# Designing a minibinder against CspE

Cold shock-like protein CspE is a small bacterial protein that binds single-stranded nucleic acids.

Target sequence: MSKIKGNVKWFNESKGFGFITPEDGSKDVFVHFSAIQSNGFKTLAEGQSVEFEITEGAKGPSAANVISL

Starting binder, a 92-residue helical minibinder: SIKGIYSEREIRRAVRILRRQVRRIRRRVRREHHFSRREIRAIIRELEDIEDDLVVLLKQILDGNLPKPLQEANEDVLDAVLKLIARLERMQ

Computed backbone of the complex, before any changes:
Amino acid sequence: MSKIKGNVKWFNESKGFGFITPEDGSKDVFVHFSAIQSNGFKTLAEGQSVEFEITEGAKGPSAANVISL
Amino acid sequence: SIKGIYSEREIRRAVRILRRQVRRIRRRVRREHHFSRREIRAIIRELEDIEDDLVVLLKQILDGNLPKPLQEANEDVLDAVLKLIARLERMQ
């Protein structure tokens, strides 16, 4: 699994989903709070730097194993 | 699957249709007390198709700076879909 870096484009803290813009210029990727690797509060902030993986499933590409940088 | 760029009116109509579909599925899940694993997987696949459409629409709403009430309507339906999937996954 290759880790990809990016920045949070937008995130709704109350509903727990948003989009990440990969730094390599590829398409924005959907992120759900359940994909965030954190011992505490599972949330992201707009503009925040993250490292993540892209999973391809029945529902298309989404972020997995999202780590705050 | 939703593809291409849609007008605000087309997106609004799509969100209303998807909302109606989700409400129908939610009622079915609440009414039925016994689901086989196969039935649960089929409902989850249905919801995942709806989720995909809502994600595509949400991205277009955000990219196009469309009105906040439309964005919120899309987000509410997407939230409901994700919660239903989680509930169904716990039932397996």
């Amino acid at each position: 699994m290759s880790k990809i870096k990016g920045n949070v484009k937008w995130f709704n803290e109350s509903k727990g989903f948003g989009f990440i813009t990969p730094e390599d210029g590829s398409k924005d990727v959907f992120v759900h709070f359940s994909a965030i690797q954190s011992n505490g509060f599972k949330t992201l902030a707009e503009g925040q730097s993250v490292e993540f993986e892209i999973t391809e499933g029945a529902k298309g590409p989404s972020a997995a194993n999202v780590i705050s940088l | 699957s939703i593809k291409g760029i849609y007008s605000e009116r087309e997106i609004r109509r799509a969100v209303r249709i998807l909302r109606r579909q989700v409400r129908r599925i939610r009622r079915r899940v609440r009414r039925e007390h016994h689901f086989s694993r196969r039935e649960i997987r089929a409902i989850i696949r249905e919801l995942e198709d709806i989720e995909d459409d809502l994600v595509v629409l949400l991205k277009q709403i955000l990219d196009g700076n469309l009105p906040k009430p439309l964005q919120e309507a899309n987000e509410d339906v997407l939230d409901a879909v994700l919660k239903l999937i989680a509930r169904l996954e716990r039932m397996q």

The site is a strand surface displaying the target's aromatic W10, F17, F19 and F30, along with K9, N12 and H32. Loops contribute K15, D28, A58, K59 and G60. The binder faces it with helices 2 and 3. Both chains have a K59.

All structures and outcomes here are computed, with every verdict drawn from a predicted interface rather than a measurement. Each step alters the working design, the best so far, and is compared with it.

## 1. D52N

Binder D52, on helix 2, rests against target K59. Replacing it with an amide is predicted to stabilize the complex, and N52 joins the working design. It touches the same lysine, so the contacts do not explain the gain.

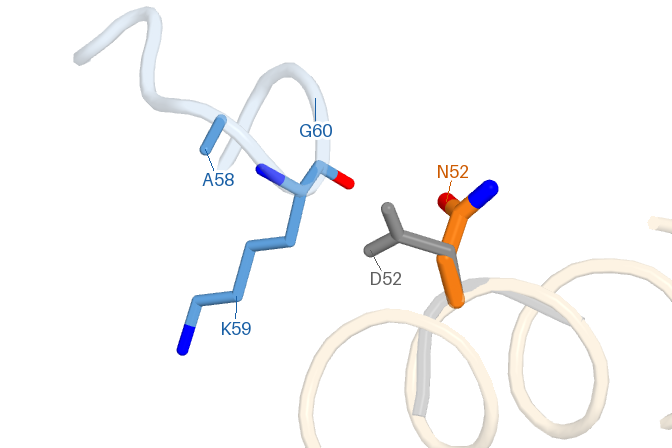
D52N near target A58, K59 and G60, with the old side chain gray, the new one orange and target residues blue. Here and below, any dashes link polar atoms that lie close in one sampled model; a bond that most other predictions lack is treated as absent in the text.

## 2. K59S+Q71I

Binder K59 lies against target F19 and forms a salt bridge with D28, though it is also near the like-charged K9. Binder Q71 grazes W10. The predicted effect is strongly negative. S59 keeps F19 but loses D28, while I71 makes no lasting contact. The missing salt bridge is a plausible cause, but the two changes cannot be separated.

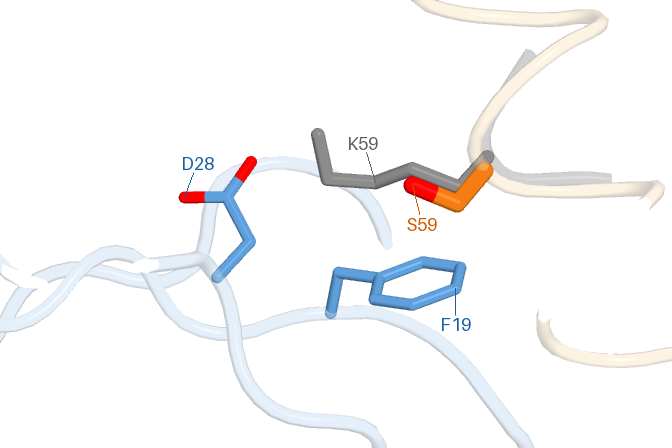
K59S with target F19 and D28.

## 3. L62H

Binder L62, on helix 2, sits against target W10 and F19. Histidine here is predicted to destabilize the complex. H62 retains only W10, and binder E75 leaves that tryptophan while gaining a salt bridge to target K15. A polar ring probably fits this aromatic surface less well than leucine.

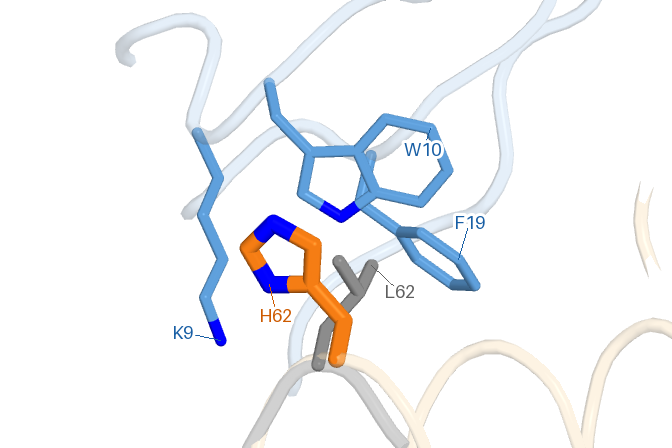
L62H with target K9, W10 and F19.

## 4. L58Y+L78A

Binder L58 touches target W10, F17 and F19, while binder L78 covers F17 and F30. Together the changes have a strongly negative predicted effect, leaving no reliable binding pose. Tyrosine may crowd the center of the site, alanine may leave a gap, or both.

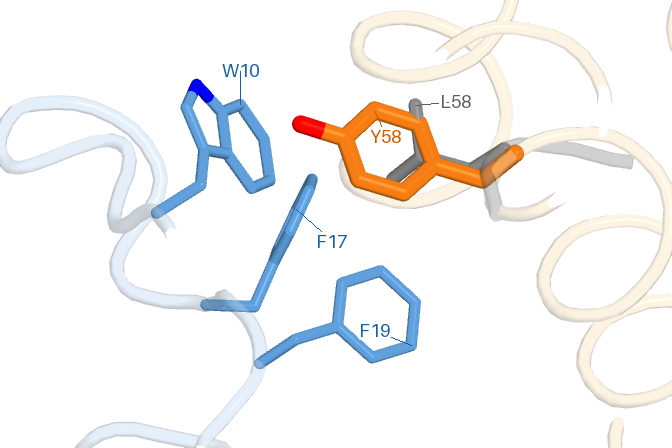
L58Y overlaid on the working design's pose, with target W10, F17 and F19.

## 5. E75R

On helix 3, binder E75 contacts target W10, K15 and F17 and hydrogen-bonds to N12. Arginine is predicted to destabilize the complex severely, and the binder's placement becomes uncertain. It likely disrupts the fit at N12 while bringing positive charge close to K15.

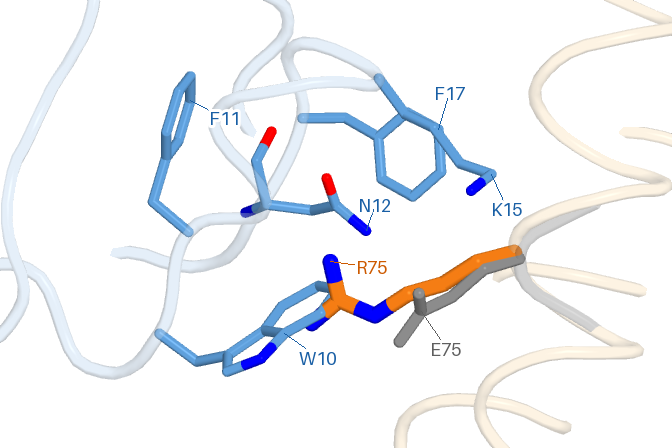
E75R overlaid on the working design's pose, with target W10, F11, N12, K15 and F17.

## 6. L62F+E75K

Binder L62 covers target W10 and F19, and binder E75 supplies the hydrogen bond to N12. The predicted effect is sharply negative, with no dependable pose. Lysine repeats the charge reversal of step 5, which could be enough, so phenylalanine at 62 cannot be judged separately.

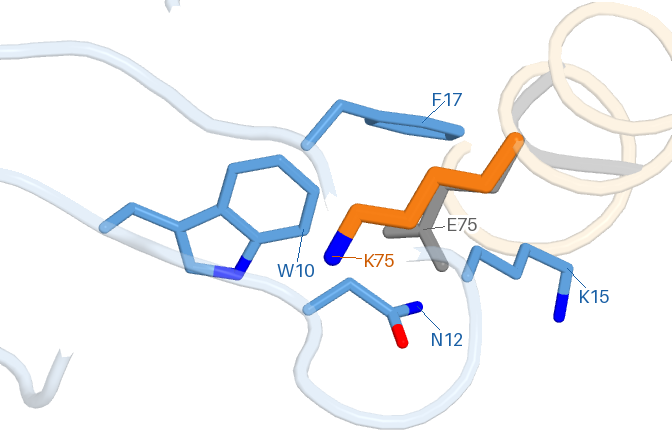
E75K overlaid on the working design's pose, with target W10, N12, K15 and F17.

## 7. D76E+L82K

Binder D76 forms a salt bridge with target K15, and binder L82 lies against F17 and H32. This pair is predicted to destabilize the complex greatly, and no convincing arrangement emerges. Glutamate preserves the charge at 76, so the likelier problem is lysine's charge on an aromatic surface, though neither is tested alone.

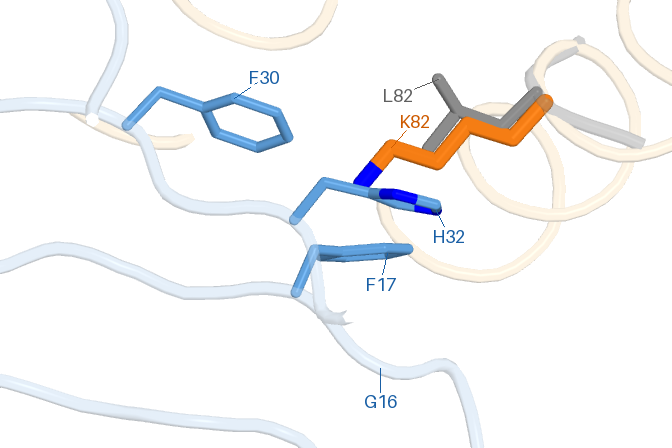
L82K overlaid on the working design's pose, with target G16, F17, F30 and H32.

## 8. L62A

Alanine shortens the binder leucine that spans target W10 and F19. The predicted effect is negative. A62 only brushes W10, binder K59 loses its salt bridge to D28 and moves away from K9, and binder E75 again leaves W10. Taken with step 3, this suggests that L62 both covers the rings and helps position other interface residues.

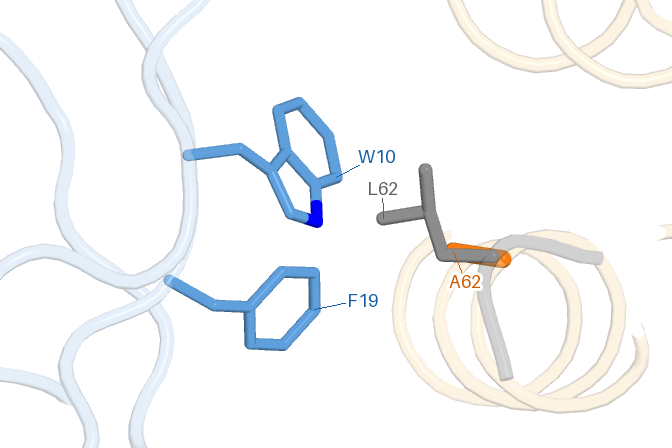
L62A with target W10 and F19.

## 9. E48Y

Binder E48, on helix 2, has only a glancing contact with target K59. With tyrosine the predicted effect is positive, and the change is carried forward. Y48 settles against target A58 and K59. Its broad ring probably covers the alanine and the lysine's hydrocarbon stem, extending the interface onto this loop.

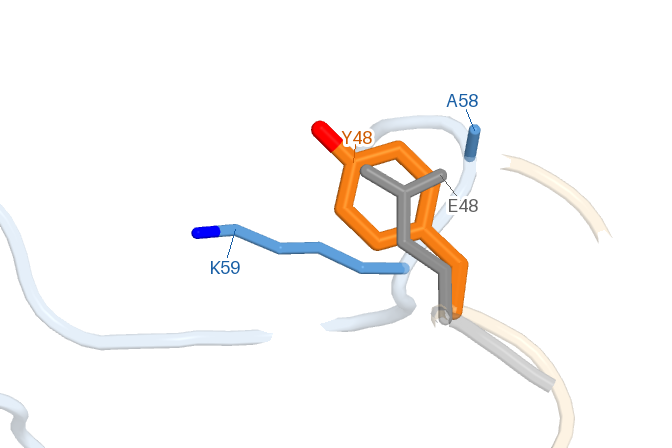
E48Y with target A58 and K59.

## 10. V55M

Binder V55, on helix 2, nestles against target F19 and F30. Methionine is predicted to destabilize the complex substantially. M55 keeps F30 but loses F19, and a new contact between binder E51 and target K59 does not compensate. The space seems to suit compact, branched valine better than a long, flexible chain.

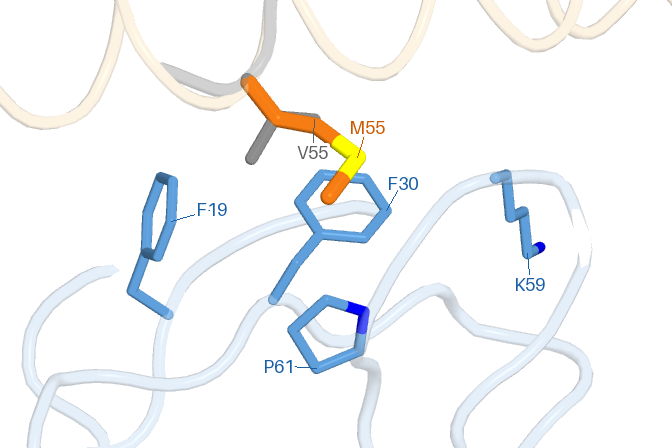
V55M with target F19, F30, K59 and P61.

## 11. A14E+N74T

Neither binder A14, on helix 1, nor N74, on helix 3, touches the target consistently. The pair is predicted to stabilize the complex, and both enter the working design. The new residues make no lasting target contact either. An effect on the binder's own structure is possible, but the contacts give no explanation, and neither change can claim the credit.

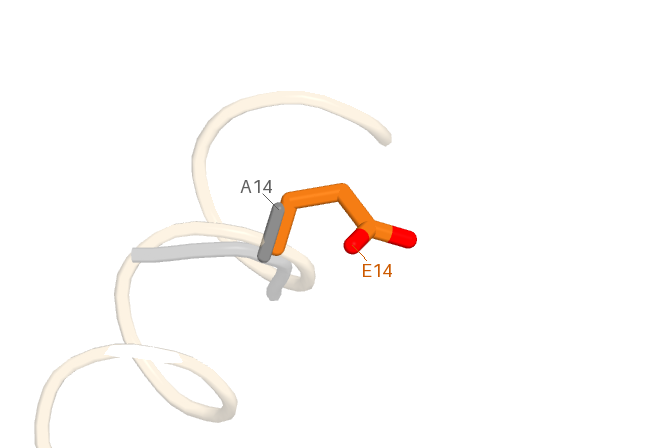
A14E, with no target residue close enough to draw.

## 12. D79E

Binder D79, on helix 3, leans against target K15. Lengthening it leaves predicted stability about the same, so D79 stays. E79 touches the same lysine, whose flexible side chain can presumably accommodate either acid.

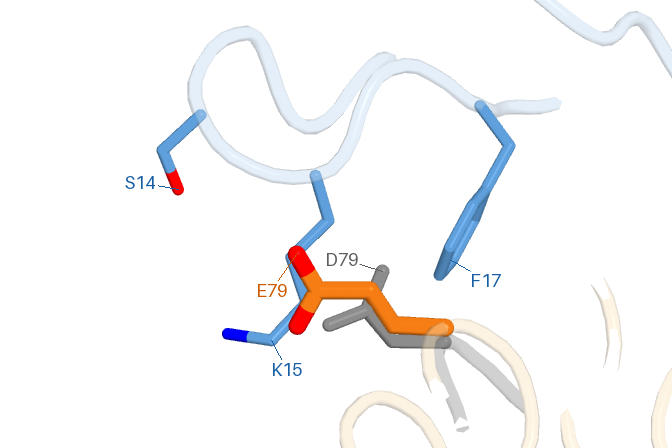
D79E with target S14, K15 and F17.

## 13. L82V

Binder L82 contacts target F17 and H32. Valine has a large negative predicted effect. It still meets H32 but no longer touches F17, suggesting that hydrophobic character is insufficient here without enough reach.

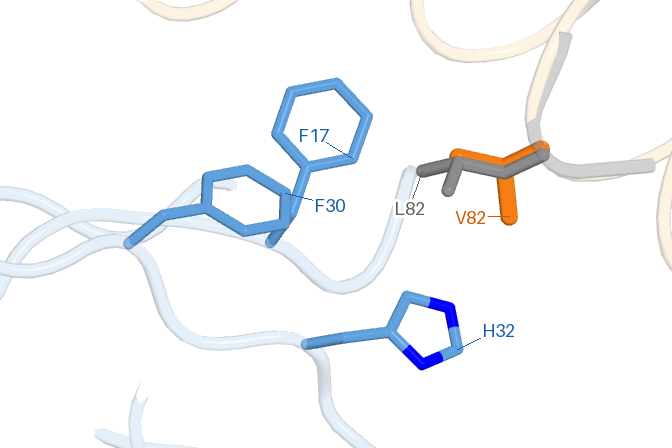
L82V with target F17, F30 and H32.

## 14. D76N

This change removes the charge from binder D76, the salt-bridge partner of target K15. The predicted effect is essentially neutral, and the working design keeps D76. N76 hydrogen-bonds to K15 instead, so a polar partner appears to be sufficient.

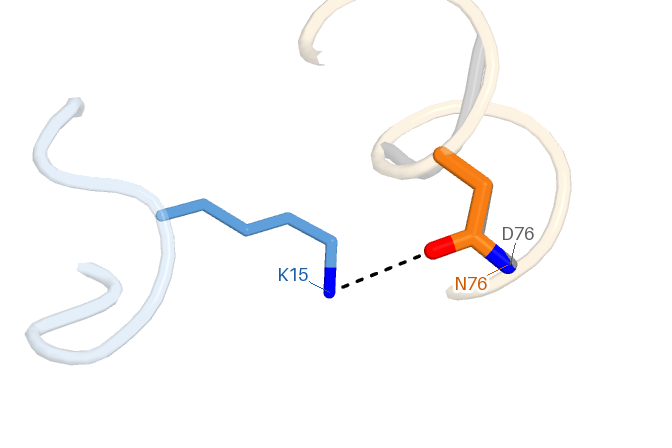
D76N with target K15.

## 15. L82F

An aromatic ring replaces the binder leucine beside target F17 and H32. Predicted stability hardly moves, and L82 is retained. F82 keeps both contacts and adds F30. Alongside step 13, this suggests that reaching F17 matters, whereas further contact brings no clear benefit.

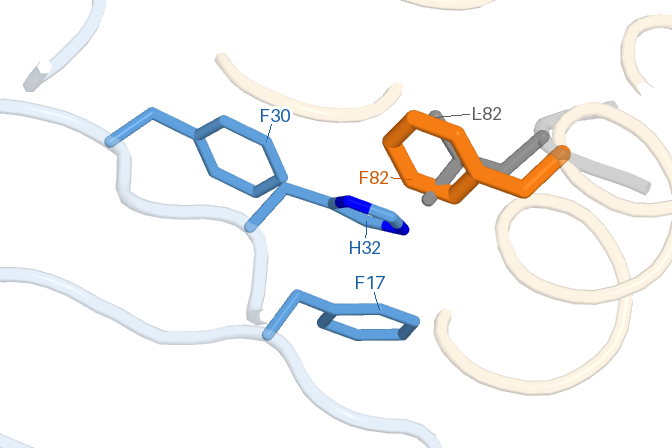
L82F with target F17, F30 and H32.

## 16. D63Q+D79W

Binder D63 forms a salt bridge with target K9 while lying near the like-charged D28, and binder D79 touches K15. The combination is predicted to destabilize the complex heavily, leaving the pose unresolved. It removes acids beside target lysines and adds a bulky ring, and either change could be responsible.

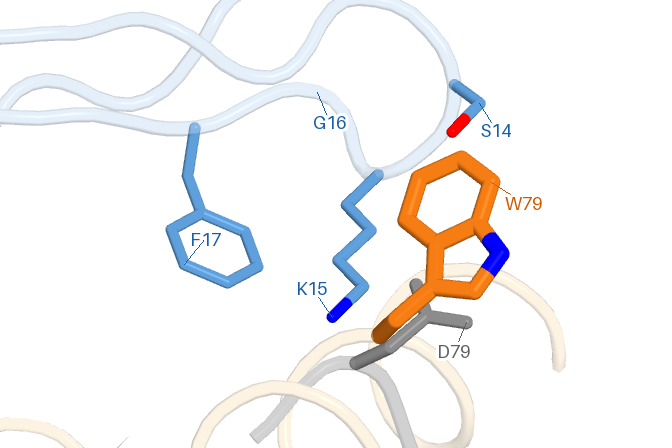
D79W with target S14, K15, G16 and F17.

## 17. E75D

Aspartate keeps the charge of binder E75 but shortens the side chain that meets target W10, N12, K15 and F17. The predicted effect is strongly negative, and no trustworthy pose is found. Charge alone is therefore not enough. Glutamate's length probably lets it lie along the rings and still reach N12.

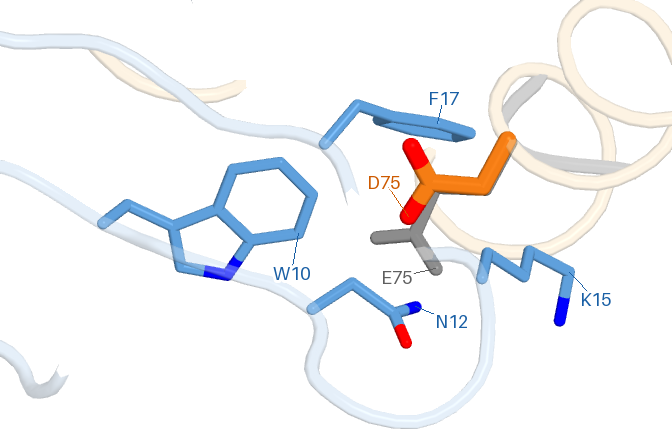
E75D overlaid on the working design's pose, with target W10, N12, K15 and F17.

## 18. L78Q

Binder L78, on helix 3, rests on target F17 and F30. Glutamine is predicted to destabilize the complex drastically, with no well-defined docking position. Since the two residues are similar in size, the likely cost is burying a polar amide against rings that offer it no good hydrogen-bond partner.

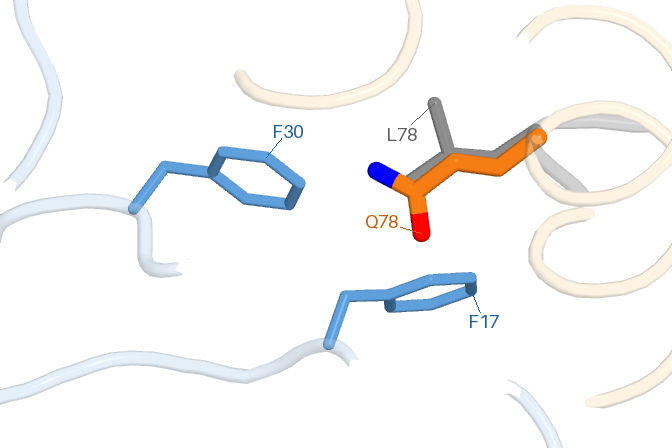
L78Q overlaid on the working design's pose, with target F17 and F30.

## The resulting design

The best design overall comes from step 11 and carries A14E+E48Y+D52N+N74T. Its complex is predicted to be far more stable than the starting one, and its interface is modelled with confidence.

Final sequence: SIKGIYSEREIRREVRILRRQVRRIRRRVRREHHFSRREIRAIIRELYDIENDLVVLLKQILDGNLPKPLQEATEDVLDAVLKLIARLERMQ

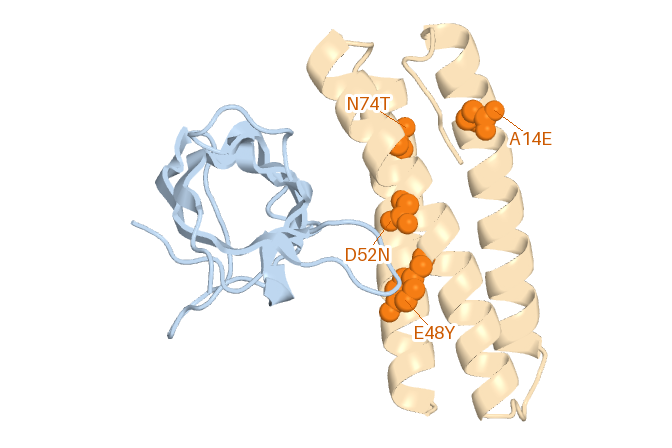
The final complex, with the target pale blue, the binder pale orange and side chains that differ from the start as orange spheres.

## What CspE wants from a binder

The predictions favor a closely fitted hydrophobic surface, made of binder V55, L58, L62, L78 and L82, over target W10, F17, F19 and F30. Position 55 prefers compact valine to methionine, and 62 prefers leucine to histidine or alanine. Position 78 favors a nonpolar side chain, and 82 needs the reach of leucine or phenylalanine. L58 is central, though never changed alone.

Among the binder's polar residues, glutamate at 75 is strongly favored, apparently for both its length and its hydrogen bond to target N12. Beside target K15, position 76 accepts aspartate or asparagine, and 79 accepts either acid. The salt bridges from binder K59 to target D28 and binder D63 to target K9 look worth keeping, although the evidence comes from paired changes.

At the edge, the predictions favor tyrosine at 48 against the target's A58 and K59 loop, and asparagine at 52 for reasons that remain unclear. They argue against shortening or reversing the charge of E75, trimming the leucines, and placing polar groups where those leucines cover the aromatic rings.